Substitutions in a minibinder against a glutaredoxin domain

The binder covers a mostly helical surface of a glutaredoxin domain-containing protein from Mycobacteriales. A phenylalanine lies at the heart of this surface, beside a glycine-rich stretch, with charged side chains and a histidine around it.

The target sequence is: MTITLYTQPGCGGCIFAAKDLRRTGVPFTERNVRADEAAAETVQRLYQEHRDPGVVPETPVIVIDGQVFFGAVELHAYLRELGRESAA

The starting design, an 82-residue minibinder, is: SNNMALLDALDVKRTMLAFLRQNPGVSRNQVRNFHAYVHLTKEDAVEDARARGDRRTARRAKREYRRFLRELRRLKRELFDN

Predicted starting complex, target first:
């Protein structure tokens, strides 16, 4: 399982995404798009590939085994559903 | 199996409000996403409490969320309406 969290300074949603990922107990790699040009290019590419034209790229972006989540809300909803399936 | 969902929702609420007060450059879109996140954590707390039959905790989660909405409305005016 490979988890990458794309962040930038001043990103409030990044705080929440990191919190949710830490709660899973699964290790993840954080990439700061402001310090890492390749990470910034990846975020731009993921938005171009998955989102409508004109949508402004934002952090966080989370990639879990090739599945992409745009923002802390999408990630939280996904993890919430996994938790419900495990708690049954 | 305890009040962890409520405690998480309260922590998220406090963290978001503190962040907004310290970061006046946030966009309207960012604030909308933060609001959606806090709403989901409140729903988690309510759902968890109801599954345990803990009506007091469910009511507290809803009450704290209503307080958050009032505070958020005030901060949005400061951030966007001047």
């Amino acid at each position: 399982m490979t988890i990458t969290l794309y962040t930038q300074p001043g990103c409030g949603g990044c705080i929440f995404a990191a919190k949710d990922l830490r709660r899973t107990g699964v290790p993840f790699t954080e990439r700061n798009v402001r310090a890492d040009e390749a990470a910034a290019e990846t975020v731009q590419r993921l938005y171009q590939e998955h989102r409508d034209p004109g949508v402004v790229p934002e952090t966080p972006v989370i990639v879990i085994d090739g599945q992409v989540f745009f923002g802390a809300v999408e990630l939280h909803a996904y993890l919430r559903e996994l938790g419900r399936e495990s708690a049954a | 199996s305890n009040n962890m969902a409520l405690l998480d929702a309260l922590d998220v609420k406090r963290t978001m409000l503190a962040f907004l007060r310290q970061n006046p450059g946030v966009s309207r879109n960012q604030v909308r996403n933060f609001h959606a996140y806090v709403h989901l954590t409140k729903e988690d707390a309510v759902e968890d409490a109801r599954a345990r039959g803990d009506r007091r905790t469910a009511r507290r989660a809803k009450r704290e969320y209503r307080r958050f909405l009032r505070e958020l409305r005030r901060l949005k005016r400061e951030l966007f309406d001047n």

All structures and binding effects described here are predicted by computation, and none has been measured in the laboratory.

The binder's first helix lies against target F16, K19 and R23 and reaches the loop at target G10. Its second helix also covers F16, then continues past target H76 to R80. Each variant is made from the best design so far, the incumbent, and compared with it.

The first variant carries M16Y in helix 1, where the methionine rests against target F16. Predicted binding is about the same, so the starting design stays. The tyrosine also rests on F16, while binder Y37 gains a hydrogen bond to target H76 and binder D48 a salt bridge to target R80. Extra contacts do not necessarily make a better design.

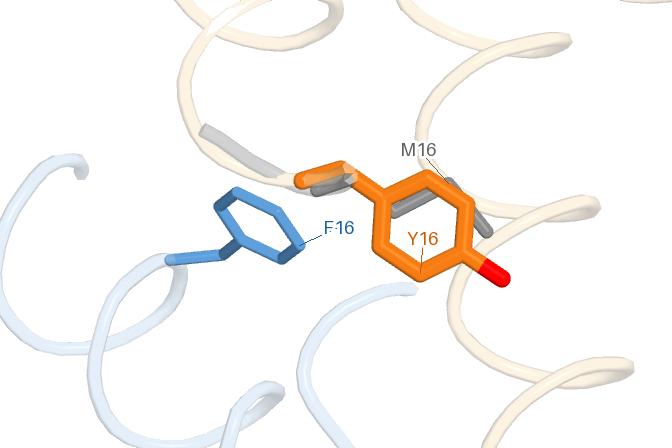
M16Y beside target F16, with the old side chain gray, the new one orange and target residues blue. Throughout, dashed lines are the polar contacts of just the one model drawn; a bond that most other predictions lack is treated as absent in the text.

D44L replaces a helix 2 aspartate that hydrogen-bonds to target H76 and lies against target R80 in a salt bridge. The predicted effect is strongly negative, and the aspartate is kept. The variant cannot be placed reliably on the target. Leucine offers neither a charge nor a hydrogen-bonding group, which probably explains the loss.

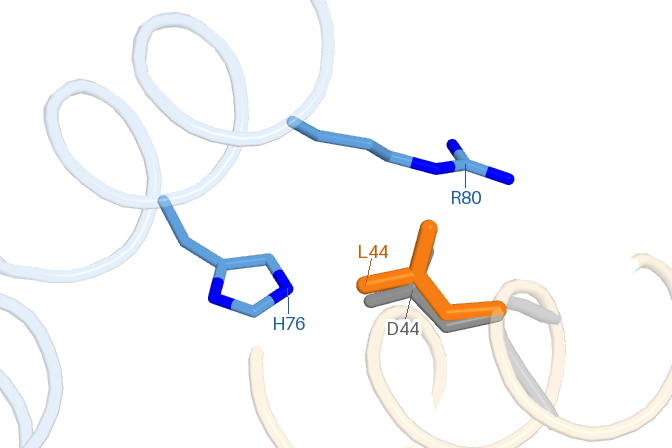
D44L laid onto the incumbent's pose, with target H76 and R80.

In helix 1, F19A removes a ring that covers target G10, C11, G12 and I15. This is predicted to weaken binding greatly and is not carried forward. No dependable bound arrangement emerges. Glycines leave backbone exposed for a broad side chain to lie on, and alanine is probably too small to cover it.

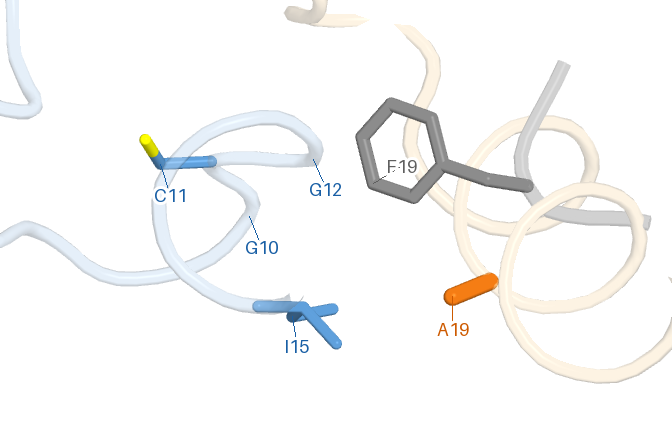
F19A with target G10, C11, G12 and I15.

R55E reverses a charge in helix 3, where the arginine has no lasting contact with the target. The predicted effect is neutral, and the incumbent stands. The glutamate finds no partner either, so the position seems too remote to matter.

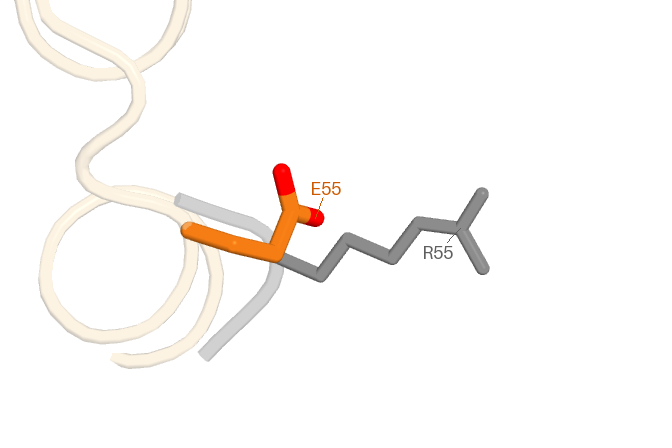
R55E, with no target residue close enough to draw.

E43D shortens a helix 2 glutamate that only grazes target R80. Predicted binding hardly moves, and the variant is set aside. The aspartate makes no persistent target contact, suggesting that the original touch contributes little.

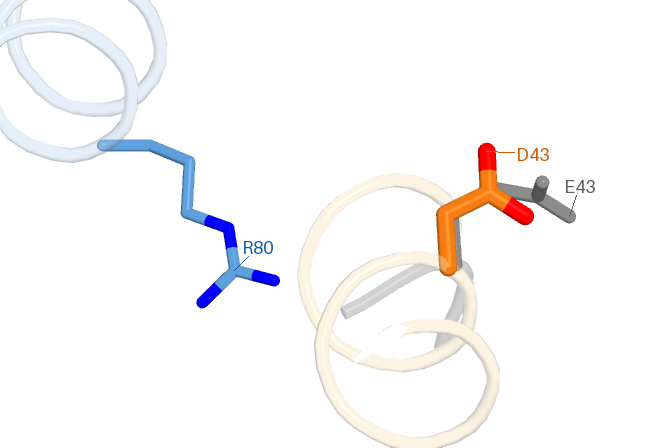
E43D with target R80.

Y37F takes the hydroxyl from a helix 2 tyrosine that nestles among target F16, D20, A72, V73 and H76 and hydrogen-bonds to D20. The predicted effect is negative, so tyrosine stays. The variant's placement is uncertain, but because the ring is preserved, the missing hydrogen bond is the likely cause.

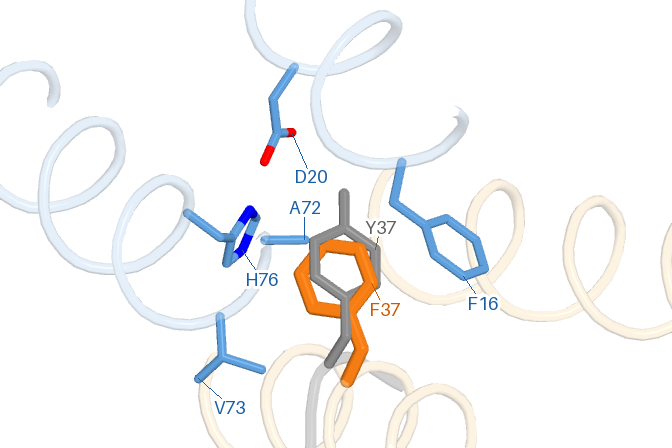
Y37F with target F16, D20, A72, V73 and H76.

E43R puts a positive charge in place of the glutamate that brushes target R80. It is predicted to strengthen binding, and this variant becomes the incumbent. The arginine has no steady target partner, but binder D48 gains a salt bridge to R80. Changing the charge on this acidic stretch may help its neighbors settle, though the same bridge brings no benefit with M16Y, so the contacts do not fully explain the result.

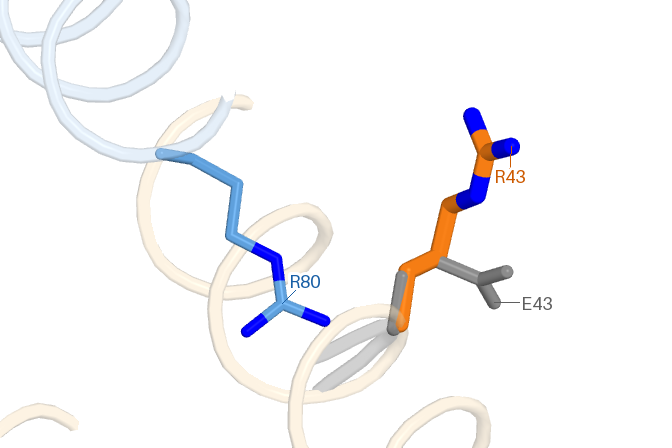
E43R with target R80.

V12A trims a helix 1 valine that presses against target F16 and K19. The predicted effect is positive, and the substitution is carried forward. Alanine only skims F16, while binder D8, F34 and Y37 gain packing against target R23, F16 and D20, respectively. Binder D8 loses its salt bridge to target K19, and binder M16 comes away from F16. A smaller side chain may let the helices seat more comfortably.

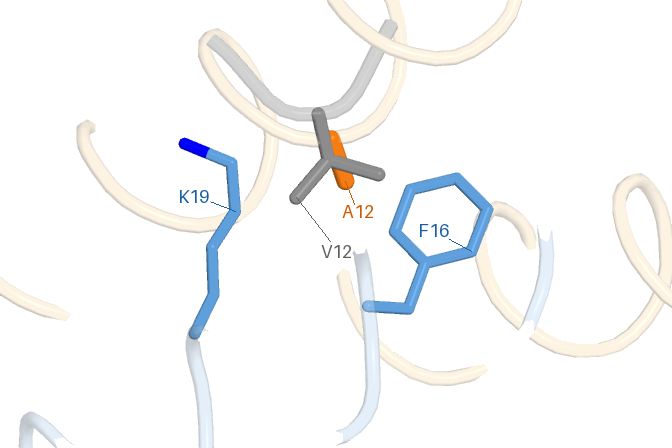
V12A with target F16 and K19.

D48N swaps the helix 2 aspartate now paired with target R80 for an amide of similar shape. Binding is predicted to weaken sharply, and the incumbent is retained. Asparagine makes no lasting target contact, which points to the negative charge as the important feature.

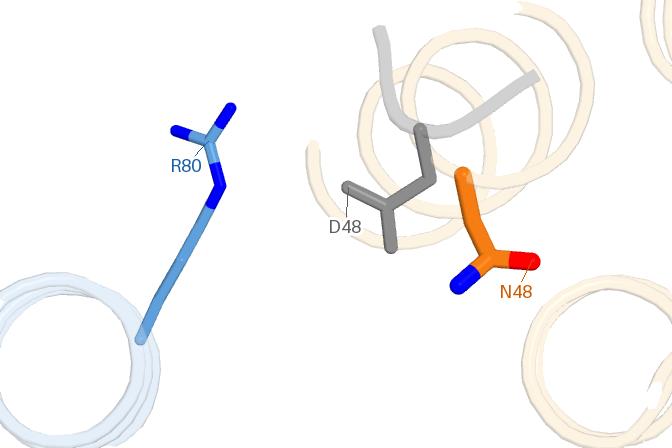
D48N with target R80.

Early in helix 1, D8I replaces an aspartate that both lies against target R23 and forms a salt bridge with it. The predicted effect is strongly positive, making this the new incumbent. Isoleucine keeps the packing without the charge pair. Arginine has a hydrocarbon stem that suits a nonpolar neighbor, and isoleucine may also be easier than aspartate to withdraw from water.

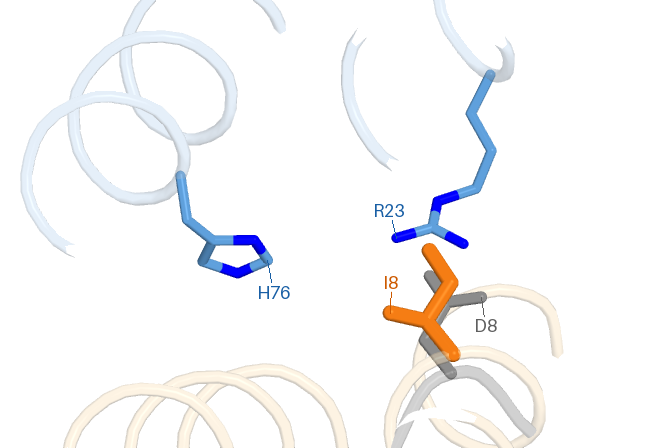
D8I with target R23 and H76.

N29R lengthens a helix 2 residue that, in this incumbent, just reaches target E58. There is essentially no predicted effect, and asparagine remains. Arginine does form a salt bridge with E58, but the cost of ordering a flexible side chain may cancel the benefit.

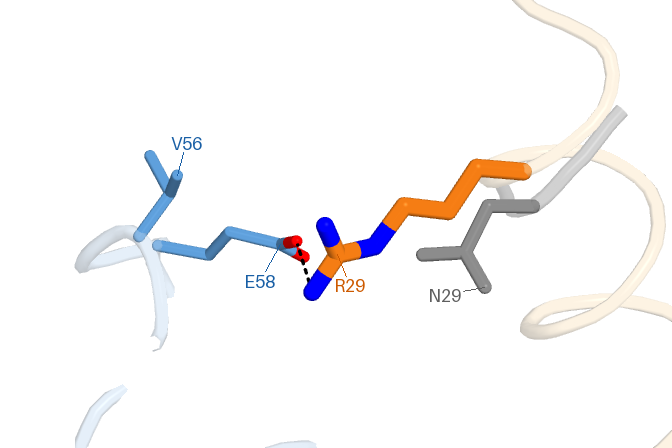
N29R with target V56 and E58.

F34M exchanges a helix 2 ring lying on target G12 and F16 for a flexible nonpolar chain. The substitution is predicted to strengthen binding and joins the incumbent. Methionine keeps those partners. Binder A12 and F19 gain packing on target F16 and C11, respectively, and binder Q30 gains a hydrogen bond to the backbone of target G10. Methionine probably molds to this surface better, letting its neighbors approach.

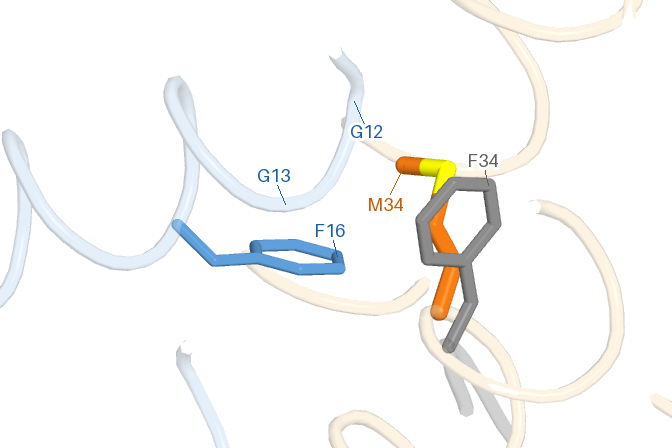
F34M with target G12, G13 and F16.

D44E extends the aspartate that engages target H76 and R80 by one carbon. The predicted effect is negligible, so the incumbent holds. Glutamate preserves those interactions and adds packing on H76, to which binder Y37 also gains a hydrogen bond. Taken with D44L, this suggests that the acidic group matters more than its exact reach.

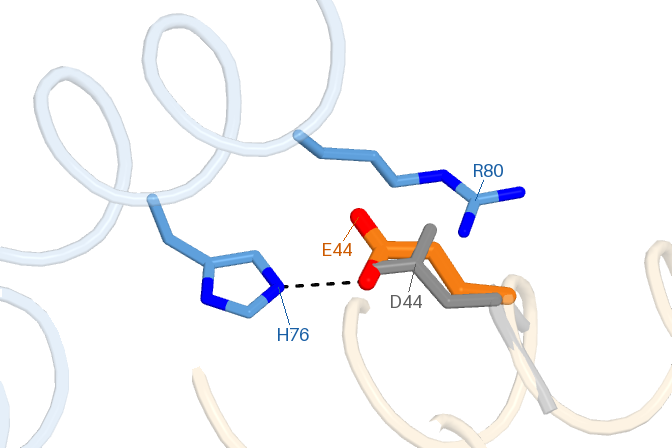
D44E with target H76 and R80.

M34R introduces a charge where methionine lies against target G12 and F16. Here the predicted effect is large and negative, and methionine is kept. No trustworthy placement is found for the variant. Since phenylalanine and methionine both fit, the likely problem is burying a charged group against a nonpolar patch.

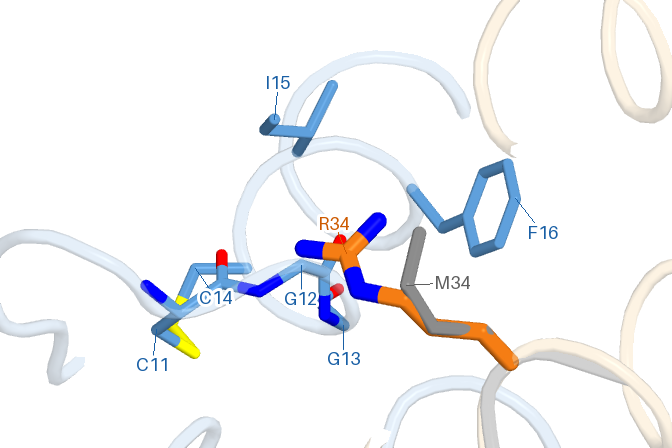
M34R laid onto the incumbent's pose, with target residues C11 through F16.

N29R is now tried on the current incumbent, in which the asparagine hydrogen-bonds to target E58. Predicted binding is again about level, and the substitution is not adopted. Arginine lies against E58 and forms a salt bridge, apparently trading one polar interaction for another of similar worth.

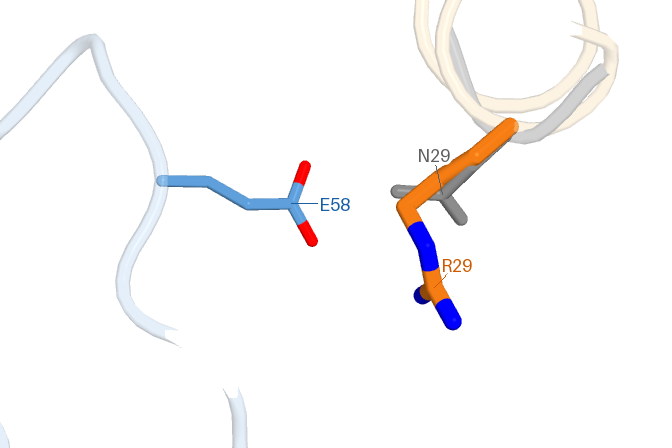
N29R with target E58.

N29M replaces the same asparagine, the hydrogen-bond partner of target E58, with a nonpolar residue. The predicted effect is neutral, leaving the incumbent in place. Methionine scarcely meets E58, while binder L40 gains packing on target V73. With amide, basic and nonpolar side chains faring alike, position 29 appears to contribute little.

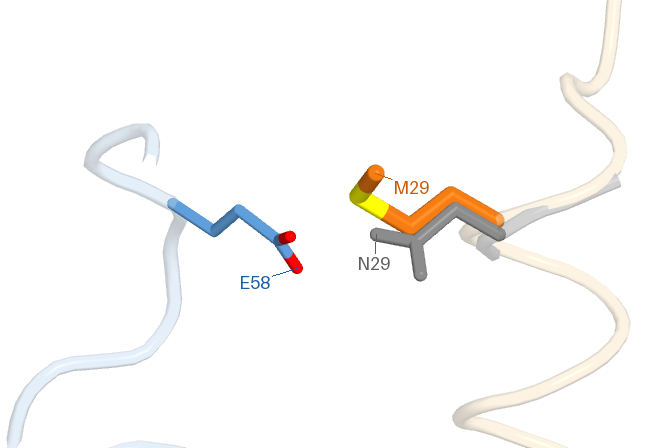
N29M with target E58.

The best design overall carries D8I, V12A, F34M and E43R. It has a confidently modelled interface and is predicted to bind much more strongly than the starting design.

Its sequence is: SNNMALLIALDAKRTMLAFLRQNPGVSRNQVRNMHAYVHLTKRDAVEDARARGDRRTARRAKREYRRFLRELRRLKRELFDN

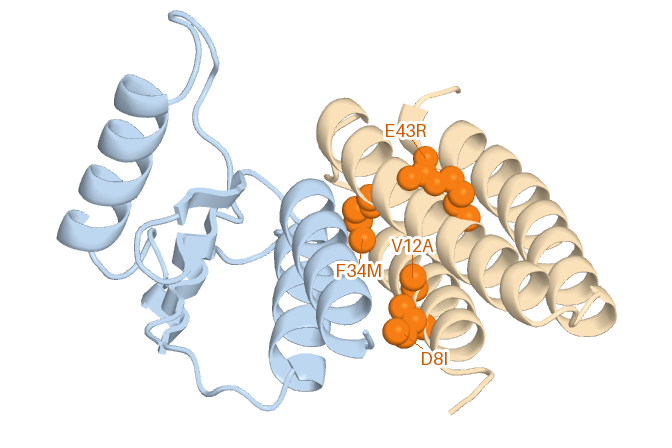
The whole final complex, with the target pale blue, the binder pale orange and the side chains that differ from the start as orange spheres.

For this target, the predictions favor a close nonpolar fit around its F16 and neighboring glycines. On the binder, that means a broad ring at position 19, alanine over valine at 12, and methionine over phenylalanine at 34. They also favor isoleucine over aspartate at binder position 8, against target R23. The polar needs are specific: tyrosine at 37 to hydrogen-bond with target D20, either acidic residue at 44 for target H76 and R80, and aspartate at 48 for R80. Arginine is preferred at binder position 43, probably for indirect reasons, while 29 and 55 tolerate the substitutions tried. The changes to avoid, by these predictions, are shrinking binder F19 to alanine, removing the Y37 hydroxyl, putting arginine at 34, and neutralizing the acids at 44 or 48.